# Antibody contacts on the charged helices of tubulin-specific chaperone A

The helical surface of tubulin-specific chaperone A from Monodopsidaceae mixes acidic and basic side chains with small nonpolar patches. An antibody Fv has to cover those patches while accommodating opposite charges that lie close together. All structures here were modelled, so every effect on binding is a prediction.

Target: MGSLTDQNTAGTDELLRQLKIKVGVARRLIKEAASYEKEAAAQEQKIAGMRTEGRDSYDIKKQEEVLQESYMMIPDSKSRLQAALEHLAAFLTQSRDVKEVQESDVYAEANELATQLVTADSSG

Starting Fv: VH: EVKLLESGGGLVQPGGSQKLSCAASGFTLNNAWMSWVRQAPGKGLEWIGEIEKYGNKTNYTPSLKDKFIISRDNAKNTLYLQMSKVRSEDTALYYCARRTRIALYYWGQGTTLTVSS VL: DIVMTQAAFSNPVTLGTSASISCRSSKSLLKSDGLSSLYWYLQKPGQSPQLLIYQGVLRLSGVPDRFSSSGSGTDFTLRISRVEAEDVGVYYCAQYLEKPFTFGGGTKLEIK

Computed backbone of the complex, before any changes:
Amino acid sequence: MGSLTDQNTAGTDELLRQLKIKVGVARRLIKEAASYEKEAAAQEQKIAGMRTEGRDSYDIKKQEEVLQESYMMIPDSKSRLQAALEHLAAFLTQSRDVKEVQESDVYAEANELATQLVTADSSG
Amino acid sequence: EVKLLESGGGLVQPGGSQKLSCAASGFTLNNAWMSWVRQAPGKGLEWIGEIEKYGNKTNYTPSLKDKFIISRDNAKNTLYLQMSKVRSEDTALYYCARRTRIALYYWGQGTTLTVSS
Amino acid sequence: DIVMTQAAFSNPVTLGTSASISCRSSKSLLKSDGLSSLYWYLQKPGQSPQLLIYQGVLRLSGVPDRFSSSGSGTDFTLRISRVEAEDVGVYYCAQYLEKPFTFGGGTKLEIK
């Protein structure tokens, strides 16, 4: 393998590694946001059950504090996801002419994820 | 607020036994994998092991497996570490930690076990 | 067992400058999802460990963006830009790829 092809291959391998990381981050943050939403819904049902059973108000208040923490984590996780998708979209733009990126196994997923960006100035 | 409070440390003679407790508040243990981690004086962190959220599975650092038993009582919201045949190298600050989907995220303040003859 | 290796001390740094802390694993921590099972903790004097970075690159909510982590499978670096006095402590890397979970020996960050 010639020295020029070694450097081109190493540069392409780094771009593919960066793409996989950006896709992994976005995928992970989607999963985290969904988990917080599920946790909050389950906690809401738990609290409703406690009220129906006539449980002590102090115990209910403690569970409501746990629920409030979940409510705070949902917007934070979605904000972090938005930022990750913006970084992914920028990477796809910067690497649009690289065939090895376009032909990679993760490329289709990367583009699908990038379409999930929330545009604040244009209602979808 | 999530809090973890370890207790049951103190002075123990070599060859003895001790049981450490970890009281949890602000969450229910039945939603969490729990771990014990120790830190010998002036040393780093050593993972001892973990227990599944319902108690059906435990995993240990292999060198510690026969000396330590992790258990939980979800009704009391309490995690335990049973230690047997303790030696001077078991002198450490013992932490309990809650494993979240992210990592070992919530840690207690620790309880000190001193093994001295 | 996966061995995590860190130097015991970083080079002392001046407040407001950058510090780097290295971690090496005896086995690749890279997962099929493209992320590494690599975690960074800070233990401030007299305190229990606190998580800073998870999955190799993700900052925990509330951790300042002056903390970042990079690496390639077995070699990882935590970089702290604009070091502040409250950054003093011992930094541990950890892996949760395989059990037993293992920590590095810790690197003490020192201020000149």

Numbering is sequential along each chain. In the starting model, light L35, V57 and L58 lay along the target helix from I21 to L29. Light Y54 hydrogen-bonded to target E32 and R80, and heavy R101 paired with target E39.

## CDR-H3 and CDR-L2 around target E32

The design with heavy G26F + R101Q behaved as a greatly improved binder in the predictions and became the current lead. Heavy Q101 kept the backbone hydrogen bond to target R28 and traded the E39 salt bridge for packing against E32. A neutral residue may suit a spot near both charges, but heavy F26, though it had no steady contact, could also have contributed.

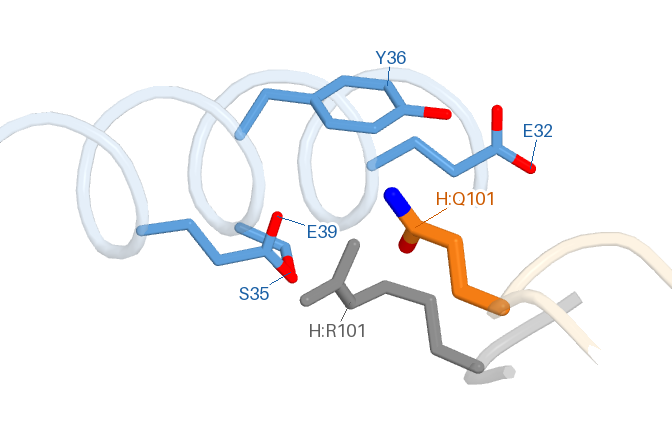
Heavy R101Q beside target E32, S35, Y36 and E39, with the old side chain gray, the new one orange and target residues blue. Here and below, any dashes link polar atoms that lie close in one sampled model; a bond that most other predictions lack is treated as absent in the text.

Light R59D + S61E lowered predicted affinity sharply, leaving no reliable pose. In CDR-L2, light R59 had grazed target R80 and light S61 had hydrogen-bonded to D76. Placing two acids near that aspartate plausibly caused repulsion.

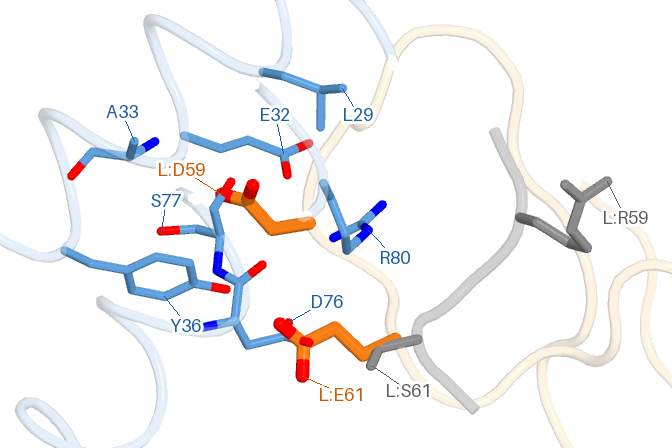
Light R59D + S61E near target D76 and R80, overlaid on the earlier pose.

With heavy Q101F + light Y54E, binding was likely to be far poorer, and the complex could not be placed confidently. Both old residues had rested against target E32. Framework residue light Y54 had also hydrogen-bonded to it and to R80, so glutamate there probably set acid against acid.

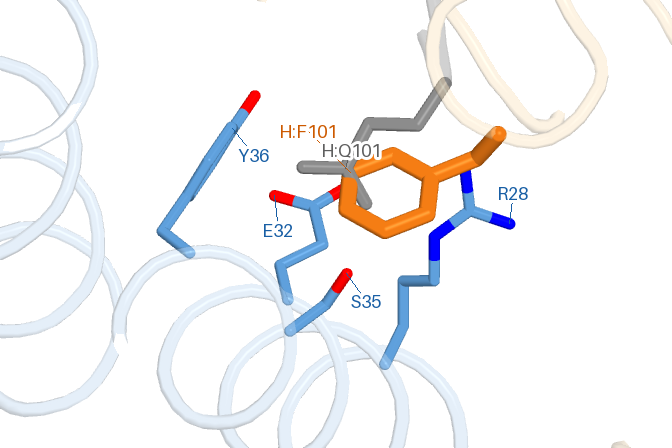
Heavy Q101F with target R28, E32, S35 and Y36.

The modelled effect of heavy F26R + heavy Q101W + light Y54Q was a large drop in engagement, again without a dependable pose. Heavy F26 had lacked steady contacts. Even with no new acid, losing the tyrosine ring or adding a bulky indole may have disturbed the packing around target E32.

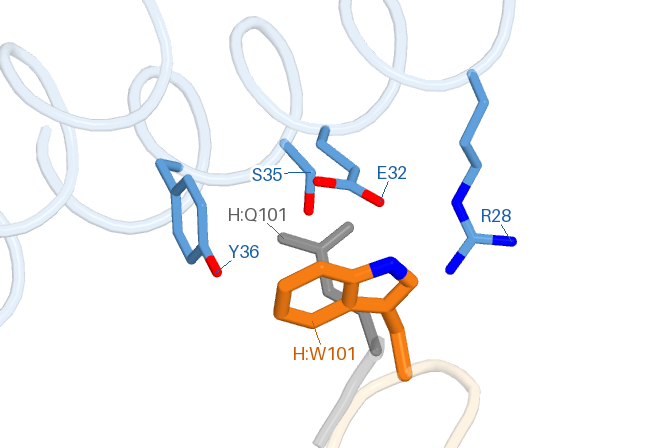
Heavy Q101W near target R28, E32 and Y36, overlaid on the earlier pose.

## CDR-L1 and the surrounding loops

Compared with the current lead, heavy I102R + light G34Y + light L58M showed a gain in predicted affinity, and all three were carried forward. Heavy I102 had only brushed the target, whereas arginine formed a salt bridge with E32, despite lying near target R80. Light G34 had skimmed target I21; tyrosine packed against K20, V23, V106 and E109 and hydrogen-bonded to E109. Light M58 retained leucine's contacts with target V25, R28 and L29, making the other two mutations the likelier contributors.

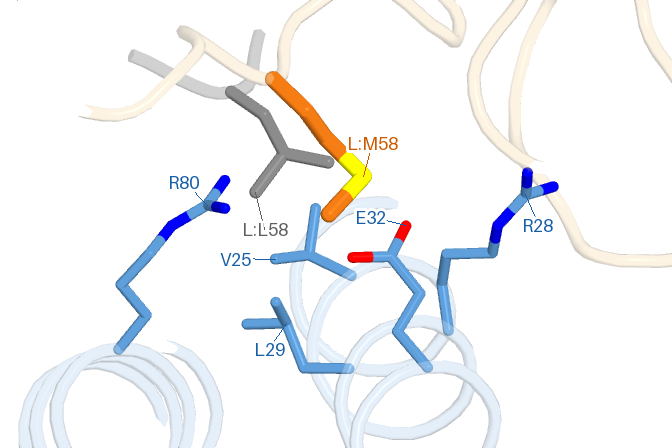
Light L58M among target V25, R28 and L29.

The variant with heavy F26Q + light D33N + light R59Q was modelled as a severely compromised binder with an uncertain pose. In the current lead, heavy F26 now rested on target K62, light D33 grazed G24, and light R59 made a backbone hydrogen bond to R80. Lost ring packing or altered loop charge might be responsible.

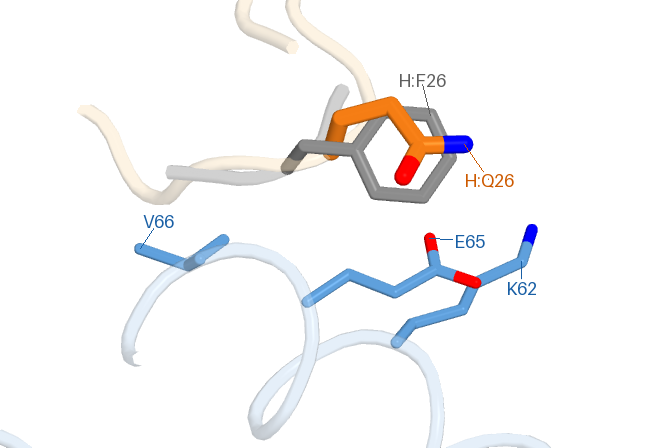
Heavy F26Q near target K62, E65 and V66, overlaid on the earlier pose.

Heavy T28I + light Y34T cut computed affinity steeply, and the pose shifted. Heavy residue 28 went from grazing target K46 to packing on V66. Light T34 packed on target K20 and hydrogen-bonded to its backbone, but lost V23, V106 and E109. Threonine appeared too short to span that patch.

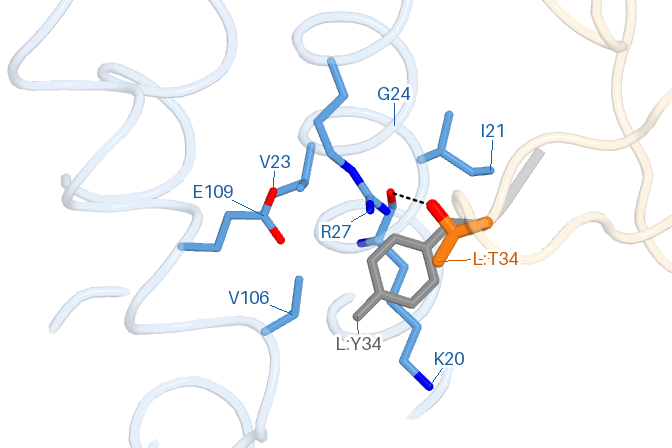
Light Y34T with target K20, V23, V106 and E109.

Given heavy T28S + light L35T, binding was expected to be much poorer, and no convincing pose emerged. Heavy T28 had been marginal, while light L35 had covered target G24, V25 and R28. Glycine leaves an exposed patch on a helix, which a shorter, more polar residue may cover poorly.

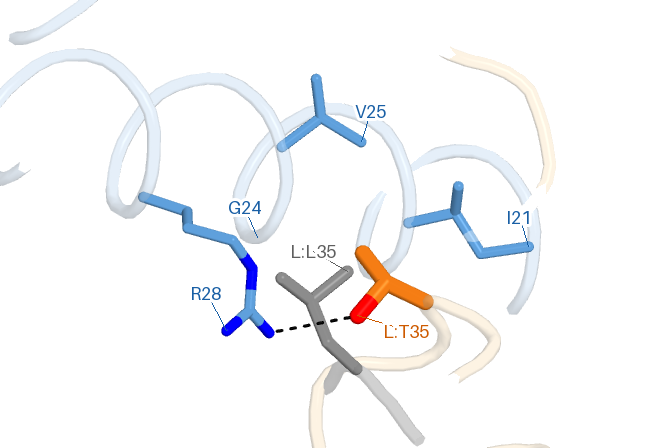
Light L35T against target I21, G24, V25 and R28.

For heavy R102L + light L35H + light S61F, predicted engagement was greatly reduced and the pose was unresolved. The mutations removed the groups that paired with target E32 and hydrogen-bonded to D76, and put a polar ring where leucine had covered G24 and V25. Any of these could have mattered.

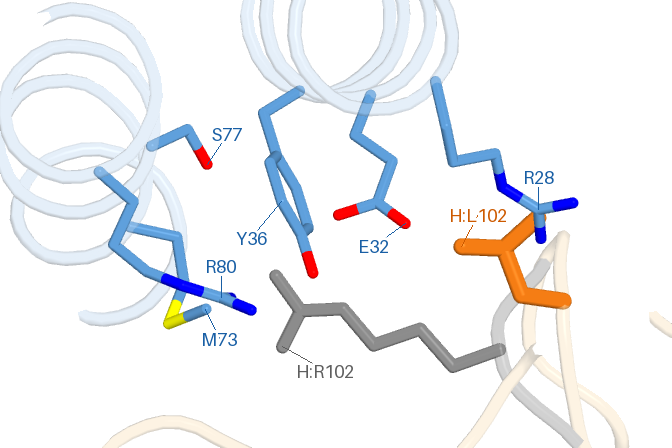
Heavy R102L near target E32, S77 and R80, overlaid on the earlier pose.

## The light-chain edges at target D76 and G24

Relative to the current lead, light R59W + S61Y showed a loss of predicted affinity. Light W59 preserved the backbone hydrogen bond to target R80, but light Y61 packed against D76 where serine had hydrogen-bonded. That carboxylate seemed to prefer a small donor. Heavy Q101 gained a hydrogen bond to target S35, evidently without compensating.

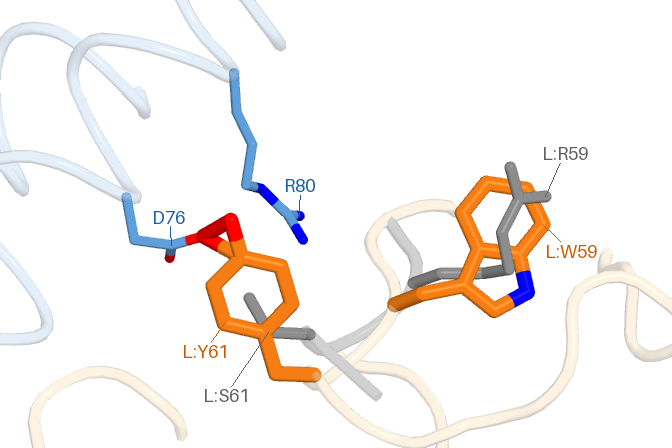
Light R59W + S61Y beside target D76 and R80.

The design carrying heavy F26L + light Y34W + light S61G behaved as a weaker binder in the models. Heavy L26 still packed on target K62. Light W34 kept target K20 and V106 but lost V23 and E109, and light G61 let go of D76, suggesting that the two missing hydroxyls mattered. Heavy Q101 also moved from target E32 to S35, and heavy R102 gained a hydrogen bond to S77.

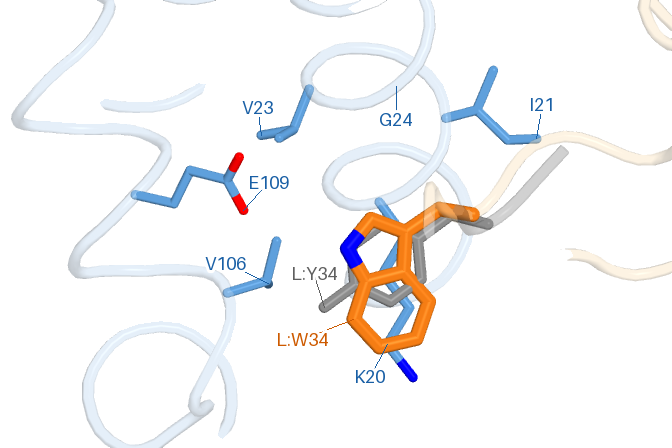
Light Y34W with target K20, V23, V106 and E109.

Light L35F + M58D reduced expected affinity heavily and gave no trustworthy pose. Both old side chains had packed on target V25 and R28. Phenylalanine may have crowded the helix, while aspartate would have brought a charge against nonpolar V25 and L29.

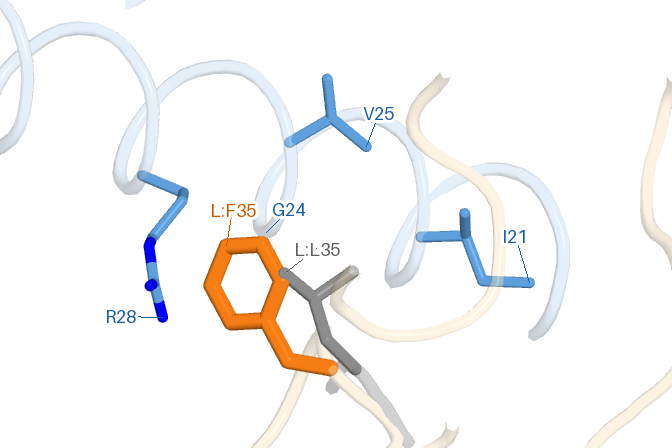
Light L35F near target G24, V25 and R28, overlaid on the earlier pose.

With heavy W33Y + light L60A, binding was likely to be better, and this design became the current lead. Neither old residue had held a steady contact, nor did heavy Y33. Light A60 made a backbone hydrogen bond to target R80, and heavy Y106 began packing on E69. The benefit may have come indirectly, through how the loops settled.

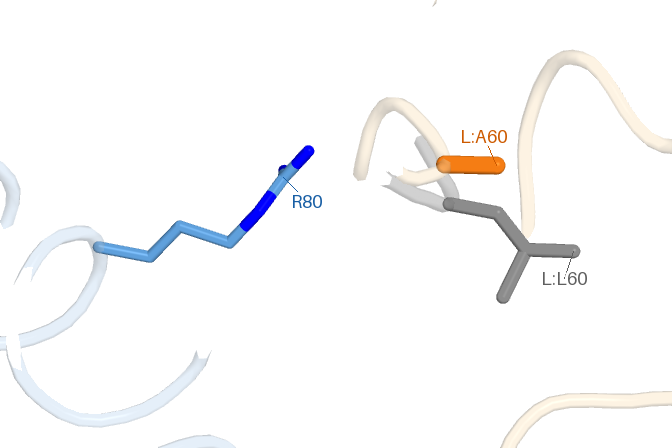
Light L60A beside target R80.

## CDR-L1 and the heavy chain at target E65 and E69

The computed effect of heavy F26I + light L35S was a steep fall in engagement. Heavy F26 had by now been resting on target E65, which isoleucine only skimmed. Light S35 lost target G24 and V25 and scarcely reached R28. Heavy Q101 left target E32 for S35 and E39. Thinner packing on both chains probably loosened the fit.

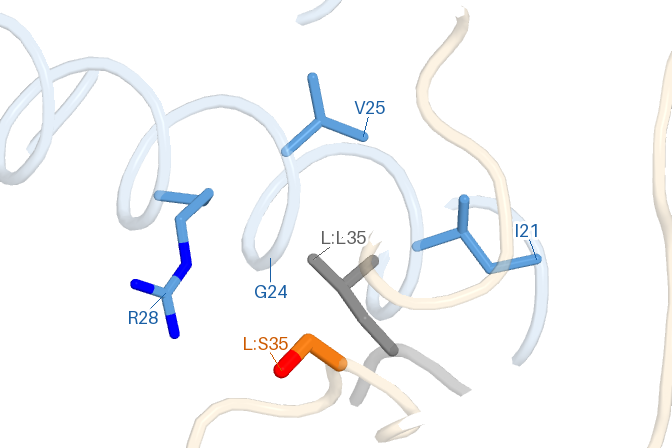
Light L35S with target G24, V25 and R28.

Against the current lead, heavy R98Q + light Y34T showed a large loss of predicted affinity, with no credible pose. Glutamine removed the charge that had paired heavy R98 with target E69. Threonine again replaced the ring that had spanned target K20, V23 and V106 and hydrogen-bonded to E109. Both losses may have counted.

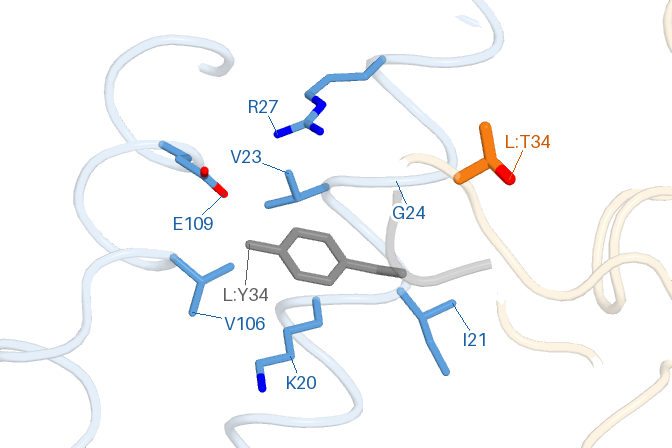
Light Y34T near target K20, V23, V106 and E109, overlaid on the earlier pose.

## The whole interface

The best design combined heavy G26F + W33Y + R101Q + I102R with light G34Y + L58M + L60A. It was predicted to bind far better than the start, with a confidently modelled interface.

Final Fv: VH: EVKLLESGGGLVQPGGSQKLSCAASFFTLNNAYMSWVRQAPGKGLEWIGEIEKYGNKTNYTPSLKDKFIISRDNAKNTLYLQMSKVRSEDTALYYCARRTQRALYYWGQGTTLTVSS VL: DIVMTQAAFSNPVTLGTSASISCRSSKSLLKSDYLSSLYWYLQKPGQSPQLLIYQGVMRASGVPDRFSSSGSGTDFTLRISRVEAEDVGVYYCAQYLEKPFTFGGGTKLEIK

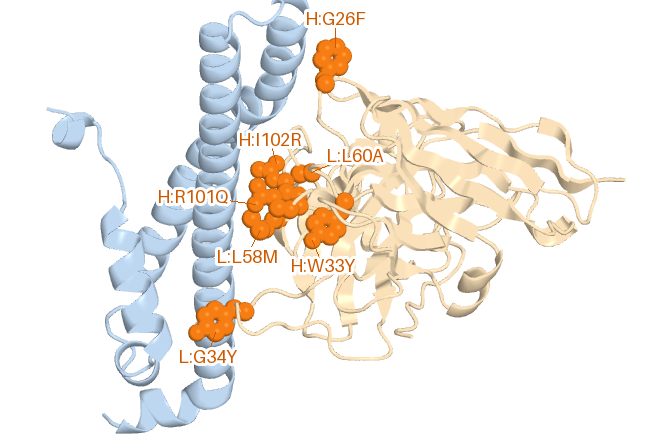
The final complex, with the target pale blue, the binder pale orange and side chains that differ from the start as orange spheres.

Mutations always came in groups, so individual preferences remain inferences. The predictions favored medium-sized nonpolar residues, light L35 and M58, over the target's G24–L29 patch, and a tyrosine at light 34 reaching from target K20 to E109. Around target E32 they favored light Y54, neutral heavy Q101 and basic heavy R102, which finally also paired with target D76.

Heavy R98 and Y106 served target E69, and the heavy F26 ring covered E65. Small residues suited light 60 and 61, with a backbone hydrogen bond to target R80 and serine's hydroxyl available for D76. The models argued against acids at light 54, 58, 59 and 61, large rings at heavy 101 or light 61, and replacing light Y34 or L35.